Designing a minibinder against an archaeal S4 domain protein

The site on this archaeal RNA-binding S4 domain-containing protein sets hydrophobic side chains among charged ones. A binder must cover the former without leaving the latter stripped of water and unpaired. All structures and binding effects here are computed, not measured, and may be mistaken.

Target sequence: MKIRLHQFLSRSGHFKSKGDAKQAVWDGKVTVGGKIVKDISYEFNPKRREVKIGVTTLELPNQYRYFILNKPEGVICSRMNKHELFLGKESVFNIFSGDLDSRTYDSLVTVGRLDEGTTGLLIVTNDGGLVNEVANPSSNIGKKYELKVASRITSGDIESLQEGIEIQNSDNEDFGSYLTAPADVTAISDYNIEITIFEGKKRQIRRMLEKLGNRVLSLNRIAIGKLELYDYSLNPGQYMEVTRDEIMSKITAN

Starting binder, 65 residues: MEFTPELLAFNRKLRRTLLERRKQGPITAEEFQRIVLEVAAEYPGVTEEQLRKAFEIQYEEFILR

Backbone model:
């Protein structure tokens, strides 16, 4: 059985990103069977050849794991760099550190991201195939949120949210603007709405409300496709292990 | 770059406190300063220079933005 080097490195969980892994390979820092390999598509049998970075031997996890997390407020979907540590940010992965062996723990990634101040449904796994399938922009998977706002929501605000609002791509206006795609919006009360979006620009919902002169007080993701947070009876910070089929059957259901 | 355990704990507590307060609306500069000093009192090993740096970087996010 052979694996491609980039697939091995992704599954091993050693690198924070695919870009970091590719750069390490291209820089000649990775050996396979004791030989430097600079081809990210190099095929080898991992049972017969060790993959190393310096003196560190990289290994594959024993099995793929899948978790549904009710992400608490105040954690980020990152393994943390020095700048993030200095800012006092905390990693979502710390939630898993006491319950898993180190190889499984080090291999986990999130499926998509939720902002530090955003709570709710987050999928965590070491299955890169699942991550790629769900992250594919063409999948058109709806993400449902419930939110509380500071100012009363009018019917005109609801129409604007449903039809689309021009927002900035980032905090820096020089990076242009973007018209949000149509969304499903339901008023729960004058200050609470549910919104389903089919895209995921950075801080999109928060920026949409800011454009209307309002402010998001809480933002909670409650569904990805038909995968619904409240089906799992999870308090904030709690997670449950599930199967690949449970996730994919609900996310890809029509 | 020295991240002592006490500095990391201070930075985390400060950020959590500011995030929780911001739920009630924008934080005034006076409130921000009061929060920083109140949290710093729990962490006597944090130096004045570390405190000033933490103040500056969080001030940009919570006050200037």
């Amino acid at each position: 059985m052979k694996i491609r080097l980039h697939q091995f490195l992704s599954r091993s969980g050693h690198f924070k990103s695919k870009g970091d892994a590719k750069q390490a390979v291209w820089d000649g820092k990775v050996t396979v069977g004791g030989k430097i390999v600079k081809d990210i598509s190099y095929e080898f049998n991992p049972k017969r050849r060790e993959v190393k970075i310096g003196v560190t031997t990289l290994e594959l996890p024993n099995q793929y794991r899948y978790f549904i997390l009710n992400k608490p407020e105040g954690v980020i979907c990152s393994r943390m760099n020095k700048h993030e540590l200095f800012l006092g940010k905390e990693s979502v992965f710390n939630i898993f550190s006491g319950d898993l062996d180190s190889r499984t723990y080090d291999s986990l990634v999130t499926v998509g991201r939720l902002d530090e101040g955003t709570t709710g449904l987050l999928i965590v796994t070491n299955d890169g195939g699942l991550v790629n399938e769900v992250a594919n922009p063409s999948s058109n998977i709806g993400k449902k949120y419930e939110l509380k706002v500071a100012s009363r929501i009018t019917s005109g605000d609801i129409e604007s949210l449903q039809e689309g609002i021009e927002i900035q791509n980032s905090d820096n206006e020089d990076f242009g603007s973007y018209l949000t795609a149509p969304a499903d919006v339901t008023a729960i009360s004058d200050y609470n709405i549910e919104i389903t979006i089919f895209e995921g620009k950075k801080r999109q919902i928060r920026r949409m409300l800011e454009k209307l002169g309002n402010r998001v007080l809480s933002l909670n993701r409650i569904a990805i496709g038909k995968l619904e947070l409240y089906d799992y009876s999870l308090n904030p910070g709690q997670y449950m292990e599930v199967t690949r089929d449970e996730i994919m059957s609900k996310i890809t259901a029509n | 770059m020295e991240f002592t355990p006490e500095l990391l704990a201070f930075n985390r507590k400060l950020r959590r406190t500011l995030l929780e307060r911001r739920k009630q609306g924008p934080i005034t500069a006076e409130e921000f300063q009061r929060i920083v000093l109140e949290v710093a009192a729990e962490y006597p090993g944090v130096t004045e220079e570390q405190l000033r740096k933490a103040f500056e970087i969080q001030y940009e996010e919570f006050i200037l933005r």

Replacements always refer to the binder. Each candidate is built on the incumbent, the best design so far.

Candidate 1. R15M removes a charge from the binder's first helix. The starting design has no reliable placement on the target, so Arg15 has no assignable partner. Judged against the incumbent, the variant's predicted hold is looser. It too lacks a reliable placement, leaving the loss unexplained.

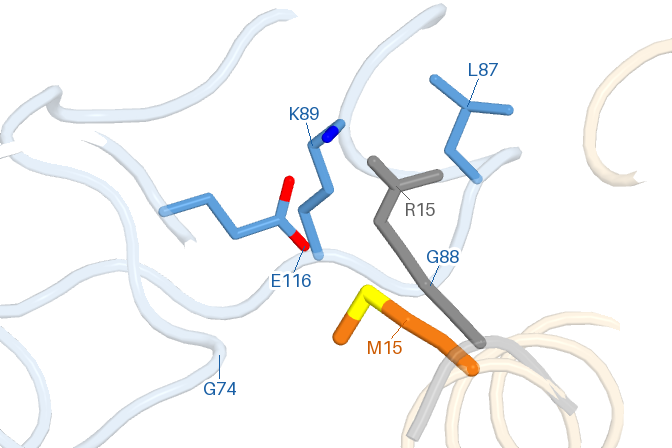
R15M near target Leu87, Lys89 and Glu116, with the old side chain gray, the new one orange and target residues blue. Only one of the repeated predictions is pictured each time, with dashes for its possible hydrogen bonds; a bond that most other predictions lack is treated as absent in the text.

Candidate 2. N11W puts a large aromatic ring on the same helix, where Asn11 has no known partner. Adding it should make binding weaker. No dependable pose emerges to show why.

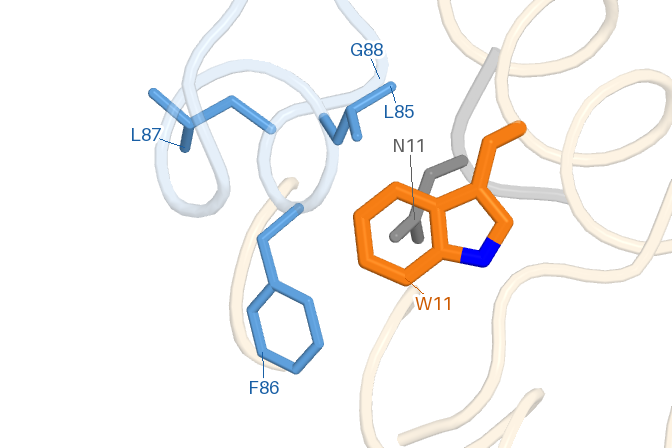
N11W beside target Leu85, Phe86, Leu87 and Gly88.

Candidate 3. L19F/I57V/Q58R/R65E alters the first helix, third helix and tail, all without established contacts. The variant is expected to fall short of the incumbent. Its position remains uncertain, and no single replacement can be blamed.

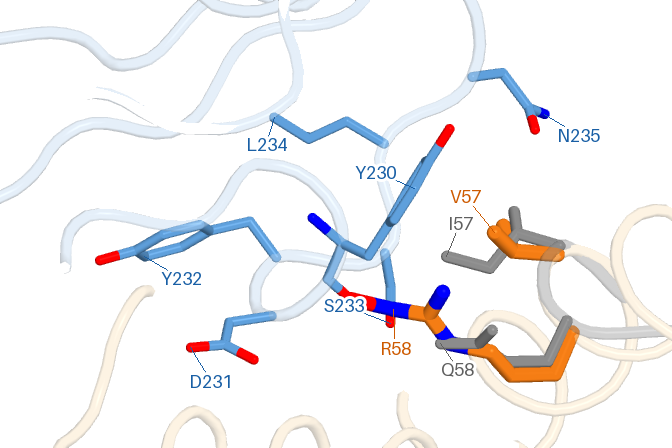
I57V/Q58R near target Tyr230 through Asn235, with the old binder laid onto the new pose.

Candidate 4. I57V alone trims one carbon from the third helix's Ile57, which has no defined contact. The predicted hold is firmer, and this becomes the incumbent. The binder now settles with Val57 against target Phe86 and Leu87. The shorter branch may fit this hydrophobic pair more easily.

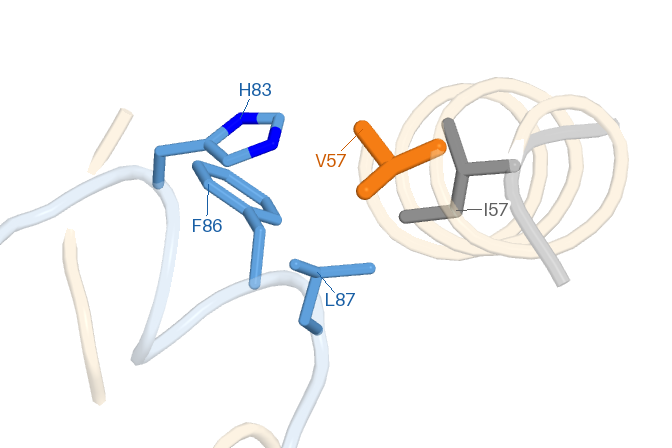
I57V beside target His83, Phe86 and Leu87.

Candidate 5. In N11L/E42Q/E48R, the outgoing Asn11 hydrogen-bonds to target Leu85's backbone and rests on Phe86, while neither glutamate has a lasting contact. The set should make binding much tighter, and all three carry forward. Leu11 still meets Phe86, and binder Gln58 gains a hydrogen bond to that residue's backbone, although binder Arg15 leaves target Glu116 and binder Lys23 loses its salt bridge to target Glu73. A nonpolar neighbor plausibly suits Phe86, but the changes at 42 and 48, still off the interface, may contribute.

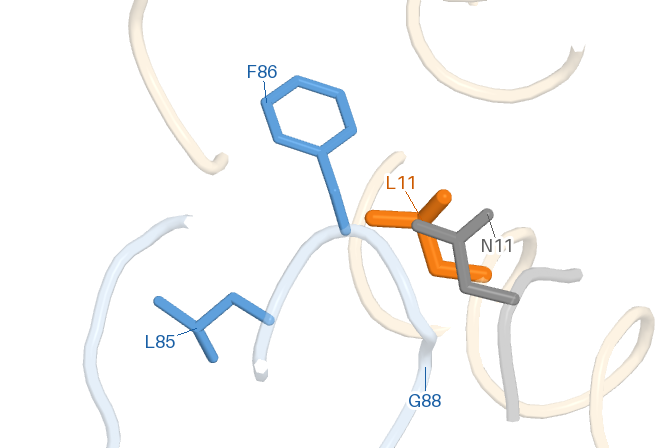
N11L beside target Leu85, Phe86 and Gly88.

Candidate 6. R12I/T17A/A29P/Q58R replaces Arg12, which forms a salt bridge with target Glu90, and Gln58, which lies on Leu87 and hydrogen-bonds to the Phe86 and Leu87 backbone. Thr17 and Ala29 have no regular partners. The variant is expected to fall far short of the incumbent. Ile12 touches Gly88 and Glu90 but cannot pair with the charge. Arg58 keeps glutamine's contacts and the Lys23 bridge returns, yet binder Arg15, Val57 and Glu61 stop packing against Leu87. The lost charge pair or a proline in the second helix could be responsible.

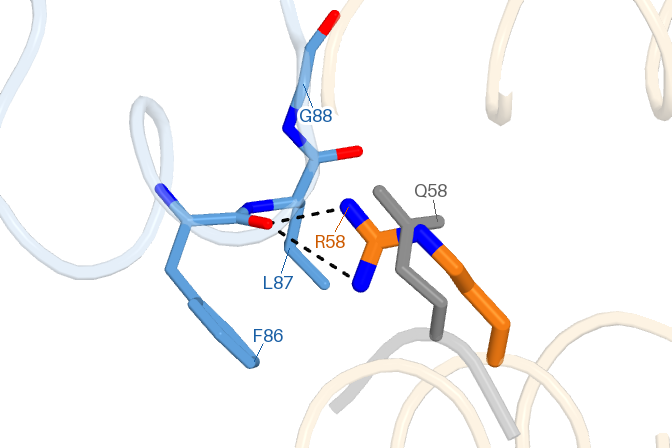
Q58R beside target Phe86, Leu87 and Gly88.

Candidate 7. In F3L/L11F/V39T/Q58R, Phe3 in the opening loop covers target Lys82, Leu85 and Phe86, Leu11 meets Phe86, and Gln58 binds the backbone as before. Val39 is off the interface. The predicted hold is firmer, and all four enter the incumbent. Leu3 keeps Lys82 and Leu85, Phe11 lies against Phe86, and Arg58 preserves the hydrogen bonds. Binder Leu8 gains Leu85, Arg12 gains Gly88 and Lys23 regains Glu73, while Arg15 and Val57 release Leu87. Aromatic packing at 11 is a plausible cause, though it is not isolated.

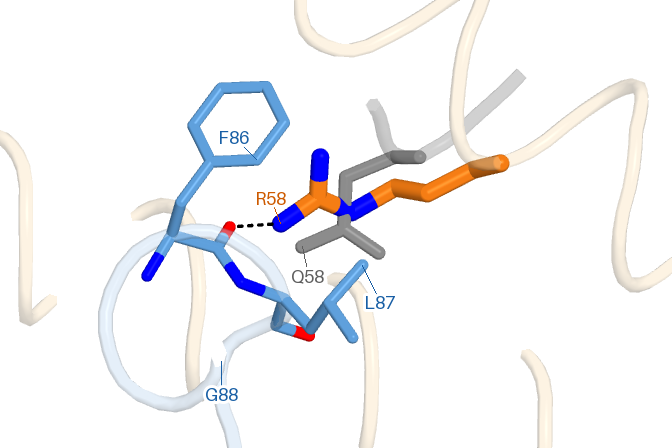
Q58R with target Phe86, Leu87 and Gly88.

Candidate 8. L8N/L19V/R58M replaces Leu8 on target Leu85, Leu19, which only grazes Glu116, and the backbone-binding Arg58. Together they should make binding much weaker. Asn8 and Val19 have no stable contacts, and Met58 touches Leu87 without the hydrogen bonds. Binder Leu3 reaches Phe86 and Arg15 returns to Leu87, but these gains apparently cannot offset losing both hydrophobic cover and a backbone anchor.

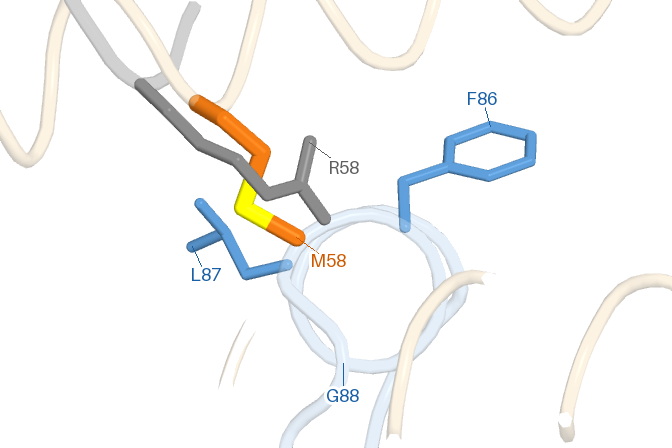
R58M beside target Phe86, Leu87 and Gly88.

Candidate 9. L3Y/F11L/E31D changes Leu3 on target Lys82 and Leu85, Phe11 on Phe86, and the noncontacting Glu31. The variant is expected to fall short of the incumbent. Tyr3 packs against Leu85 and Phe86 and hydrogen-bonds to the Lys82 backbone, while binder Arg15 bonds to Leu87's backbone. Leu11 still touches Phe86, but perhaps covers it less well than a ring does.

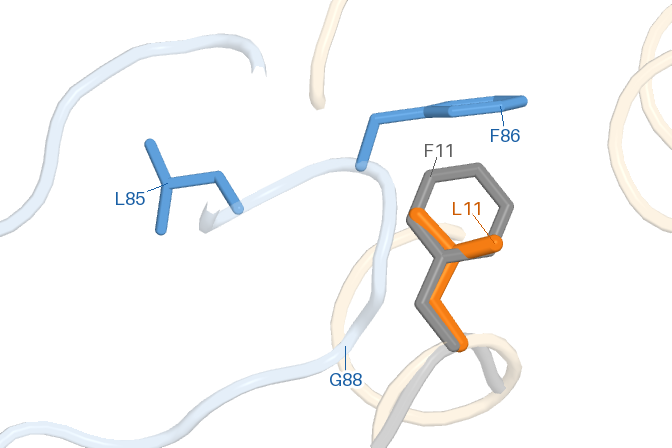
F11L beside target Leu85, Phe86 and Gly88.

Candidate 10. L8A/F11Y/R15V/A54R alters the partners of target Leu85 and Phe86, along with Ala54, which just brushes Phe86. It also removes Arg15, which lies along Gly88 and the like-charged Lys89 and forms a salt bridge with Glu116. The predicted hold is far looser, with no reliable pose. Lost packing, the missing bridge or crowding near Phe86 could each contribute.

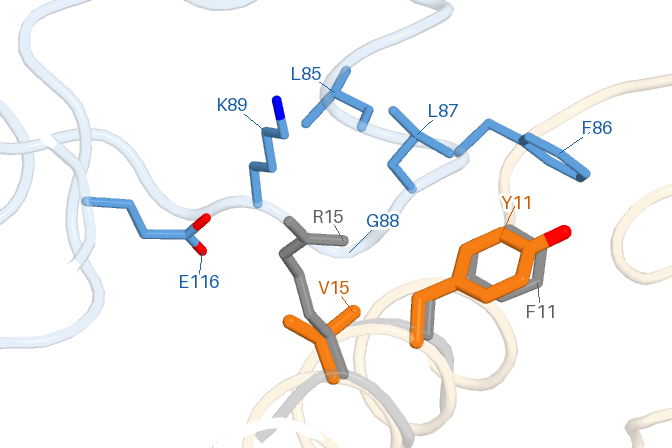
R15V/F11Y near target Leu85 through Lys89 and Glu116, with the variant laid onto the earlier design's pose.

Candidate 11. F11R/R12S/L19I/R58E replaces Phe11 on target Phe86, Arg12 on Gly88 and Glu90, Leu19 at the edge of Glu116, and Arg58 on the Phe86 and Leu87 backbone. The set should make binding much weaker. The placement becomes uncertain. A charge at 11 probably suits Phe86 poorly, and a glutamate side chain at 58 cannot donate hydrogen bonds to backbone carbonyls.

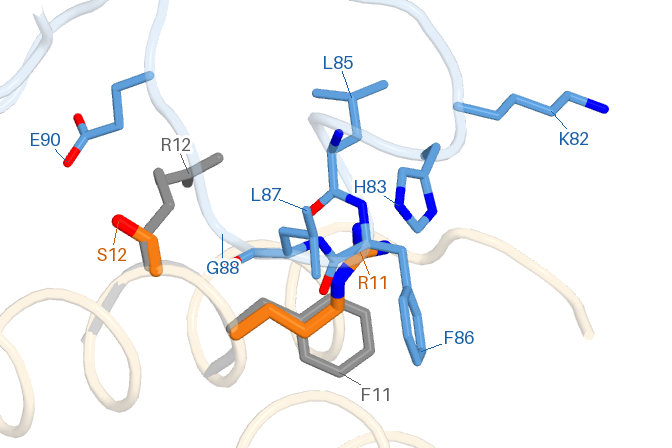
F11R/R12S near target Phe86, Gly88 and Glu90, with the variant laid onto the earlier design's pose.

Candidate 12. M1Y/R16E/K53L changes Met1, which rests on target Phe86, Arg16, which forms a salt bridge with Glu90, and Lys53, which skims Phe86. The variant is expected to fall far short of the incumbent, and it has no dependable pose. Repulsion between Glu16 and target Glu90 is a likely factor, though the other replacements may matter.

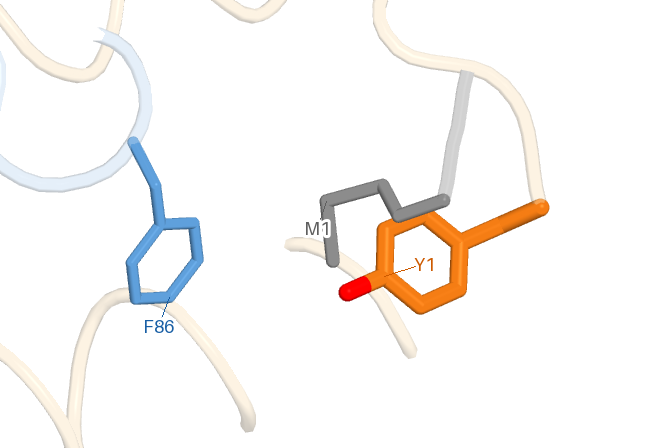
M1Y beside target Phe86, with the variant laid onto the earlier design's pose.

Candidate 13. L3F/F11L/T17S/R22Q restores earlier residues in place of Leu3, on target Lys82 and Leu85, and Phe11, on Phe86. Thr17 and Arg22 have no lasting partners. The predicted hold is looser. Phe3 adds Phe86 to its contacts, Leu11 keeps Phe86, and binder Arg15 hydrogen-bonds to Leu87's backbone. The ring may be more useful at 11 than at 3.

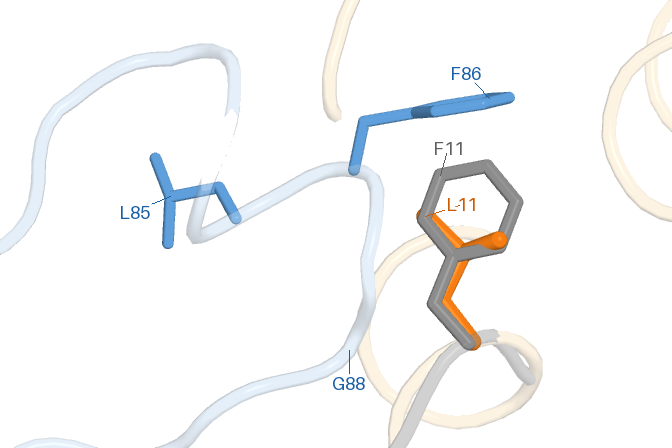
F11L with target Leu85, Phe86 and Gly88.

Candidate 14. F11L/T17S/K53E/R58N changes Phe11 on target Phe86, the noncontacting Thr17, Lys53 at Phe86's edge, and Arg58 with its bonds to two backbone positions. These should make binding weaker. Leu11 and Glu53 both touch Phe86, while Asn58 packs against Leu87 but bonds only to Phe86. Binder Arg15 returns to Leu87, Arg12 leaves Gly88 and takes over the Glu90 bridge from Arg16, and Lys23 loses Glu73. Three losing candidates now share F11L, which implicates it without isolating it.

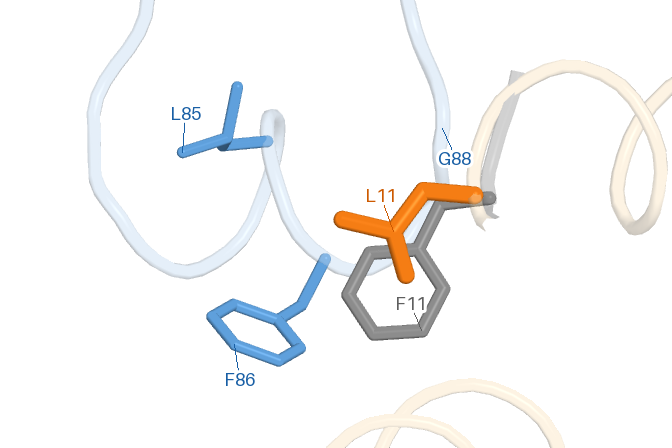
F11L next to target Leu85, Phe86 and Gly88.

Candidate 15. L3Y/L8A/F11Y replaces the residues covering target Lys82, Leu85 and Phe86. The variant is expected to fall far short of the incumbent, and no reliable pose remains. Tyr3 kept a pose in candidate 9, so suspicion falls on the pair shared with candidate 10: Ala8 may be too short for Leu85, and Tyr11's hydroxyl may fit poorly.

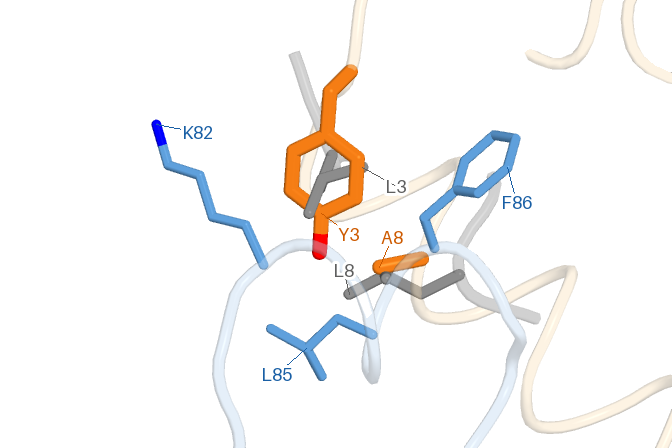
L3Y/L8A beside target Lys82, Leu85 and Phe86.

Candidate 16. L3D alone puts an acid where Leu3 packs against target Lys82 and Leu85. The predicted hold is far looser, and the placement is lost. Although aspartate could in principle pair with lysine, this position appears to need nonpolar bulk, which leucine, phenylalanine and tyrosine all supply.

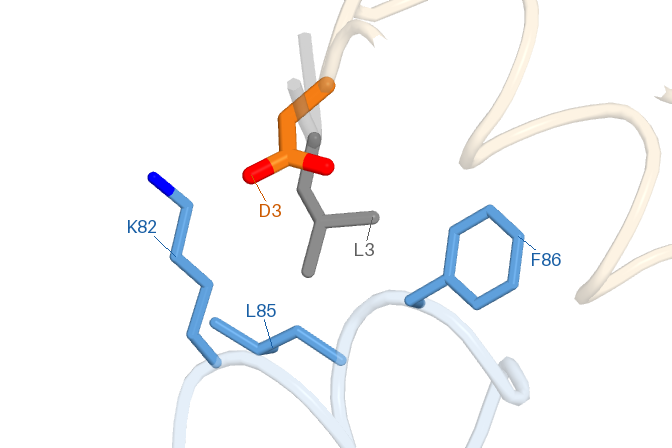
L3D beside target Lys82, Leu85 and Phe86.

Candidate 17. R12I alone replaces the arginine lying along target Gly88 and Glu90. It should make binding much weaker, and no dependable pose survives. A long, positive side chain probably suits this acidic loop better than a short, branched one. The result suggests that R12I also hurt candidate 6.

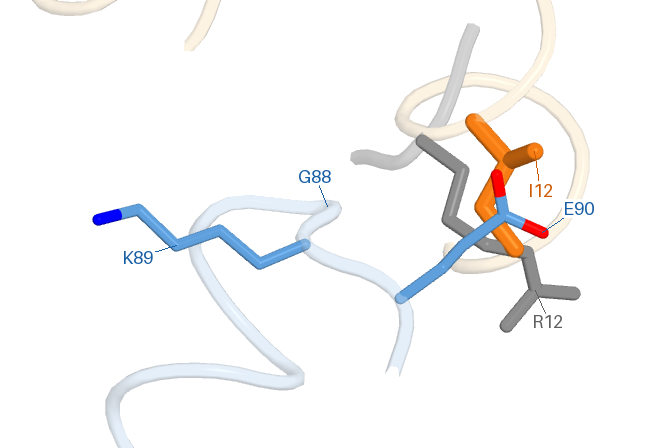
R12I beside target Gly88, Lys89 and Glu90.

The best design overall is candidate 7, which differs from the start by F3L/N11F/V39T/E42Q/E48R/I57V/Q58R. It has a confidently modelled interface and is predicted to bind far better than the starting design.

Final binder: MELTPELLAFFRKLRRTLLERRKQGPITAEEFQRIVLETAAQYPGVTREQLRKAFEVRYEEFILR

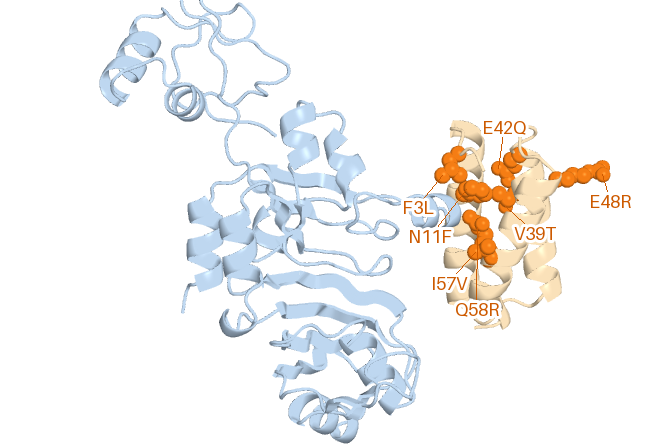
The final complex, with the target pale blue, the binder pale orange and side chains that differ from the start as orange spheres.

The predictions favor nonpolar cover for the target's helical patch: binder Leu3 and Leu8 on Leu85, with Met1, Phe11 and Val57 around Phe86. Position 58 appears to need a long hydrogen-bond donor, arginine or glutamine, that reaches the Phe86 and Leu87 backbone. Positive side chains suit the acidic rim, with binder Arg12 and Arg16 at target Glu90, Arg15 at Glu116 and Lys23 at Glu73.

The clearest support comes from single replacements, which favor valine over isoleucine at 57 and argue against aspartate at 3 and isoleucine at 12. Grouped replacements more tentatively warn against a small or polar residue at 8, leucine, tyrosine or arginine in place of Phe11, and acids at 16 or 58.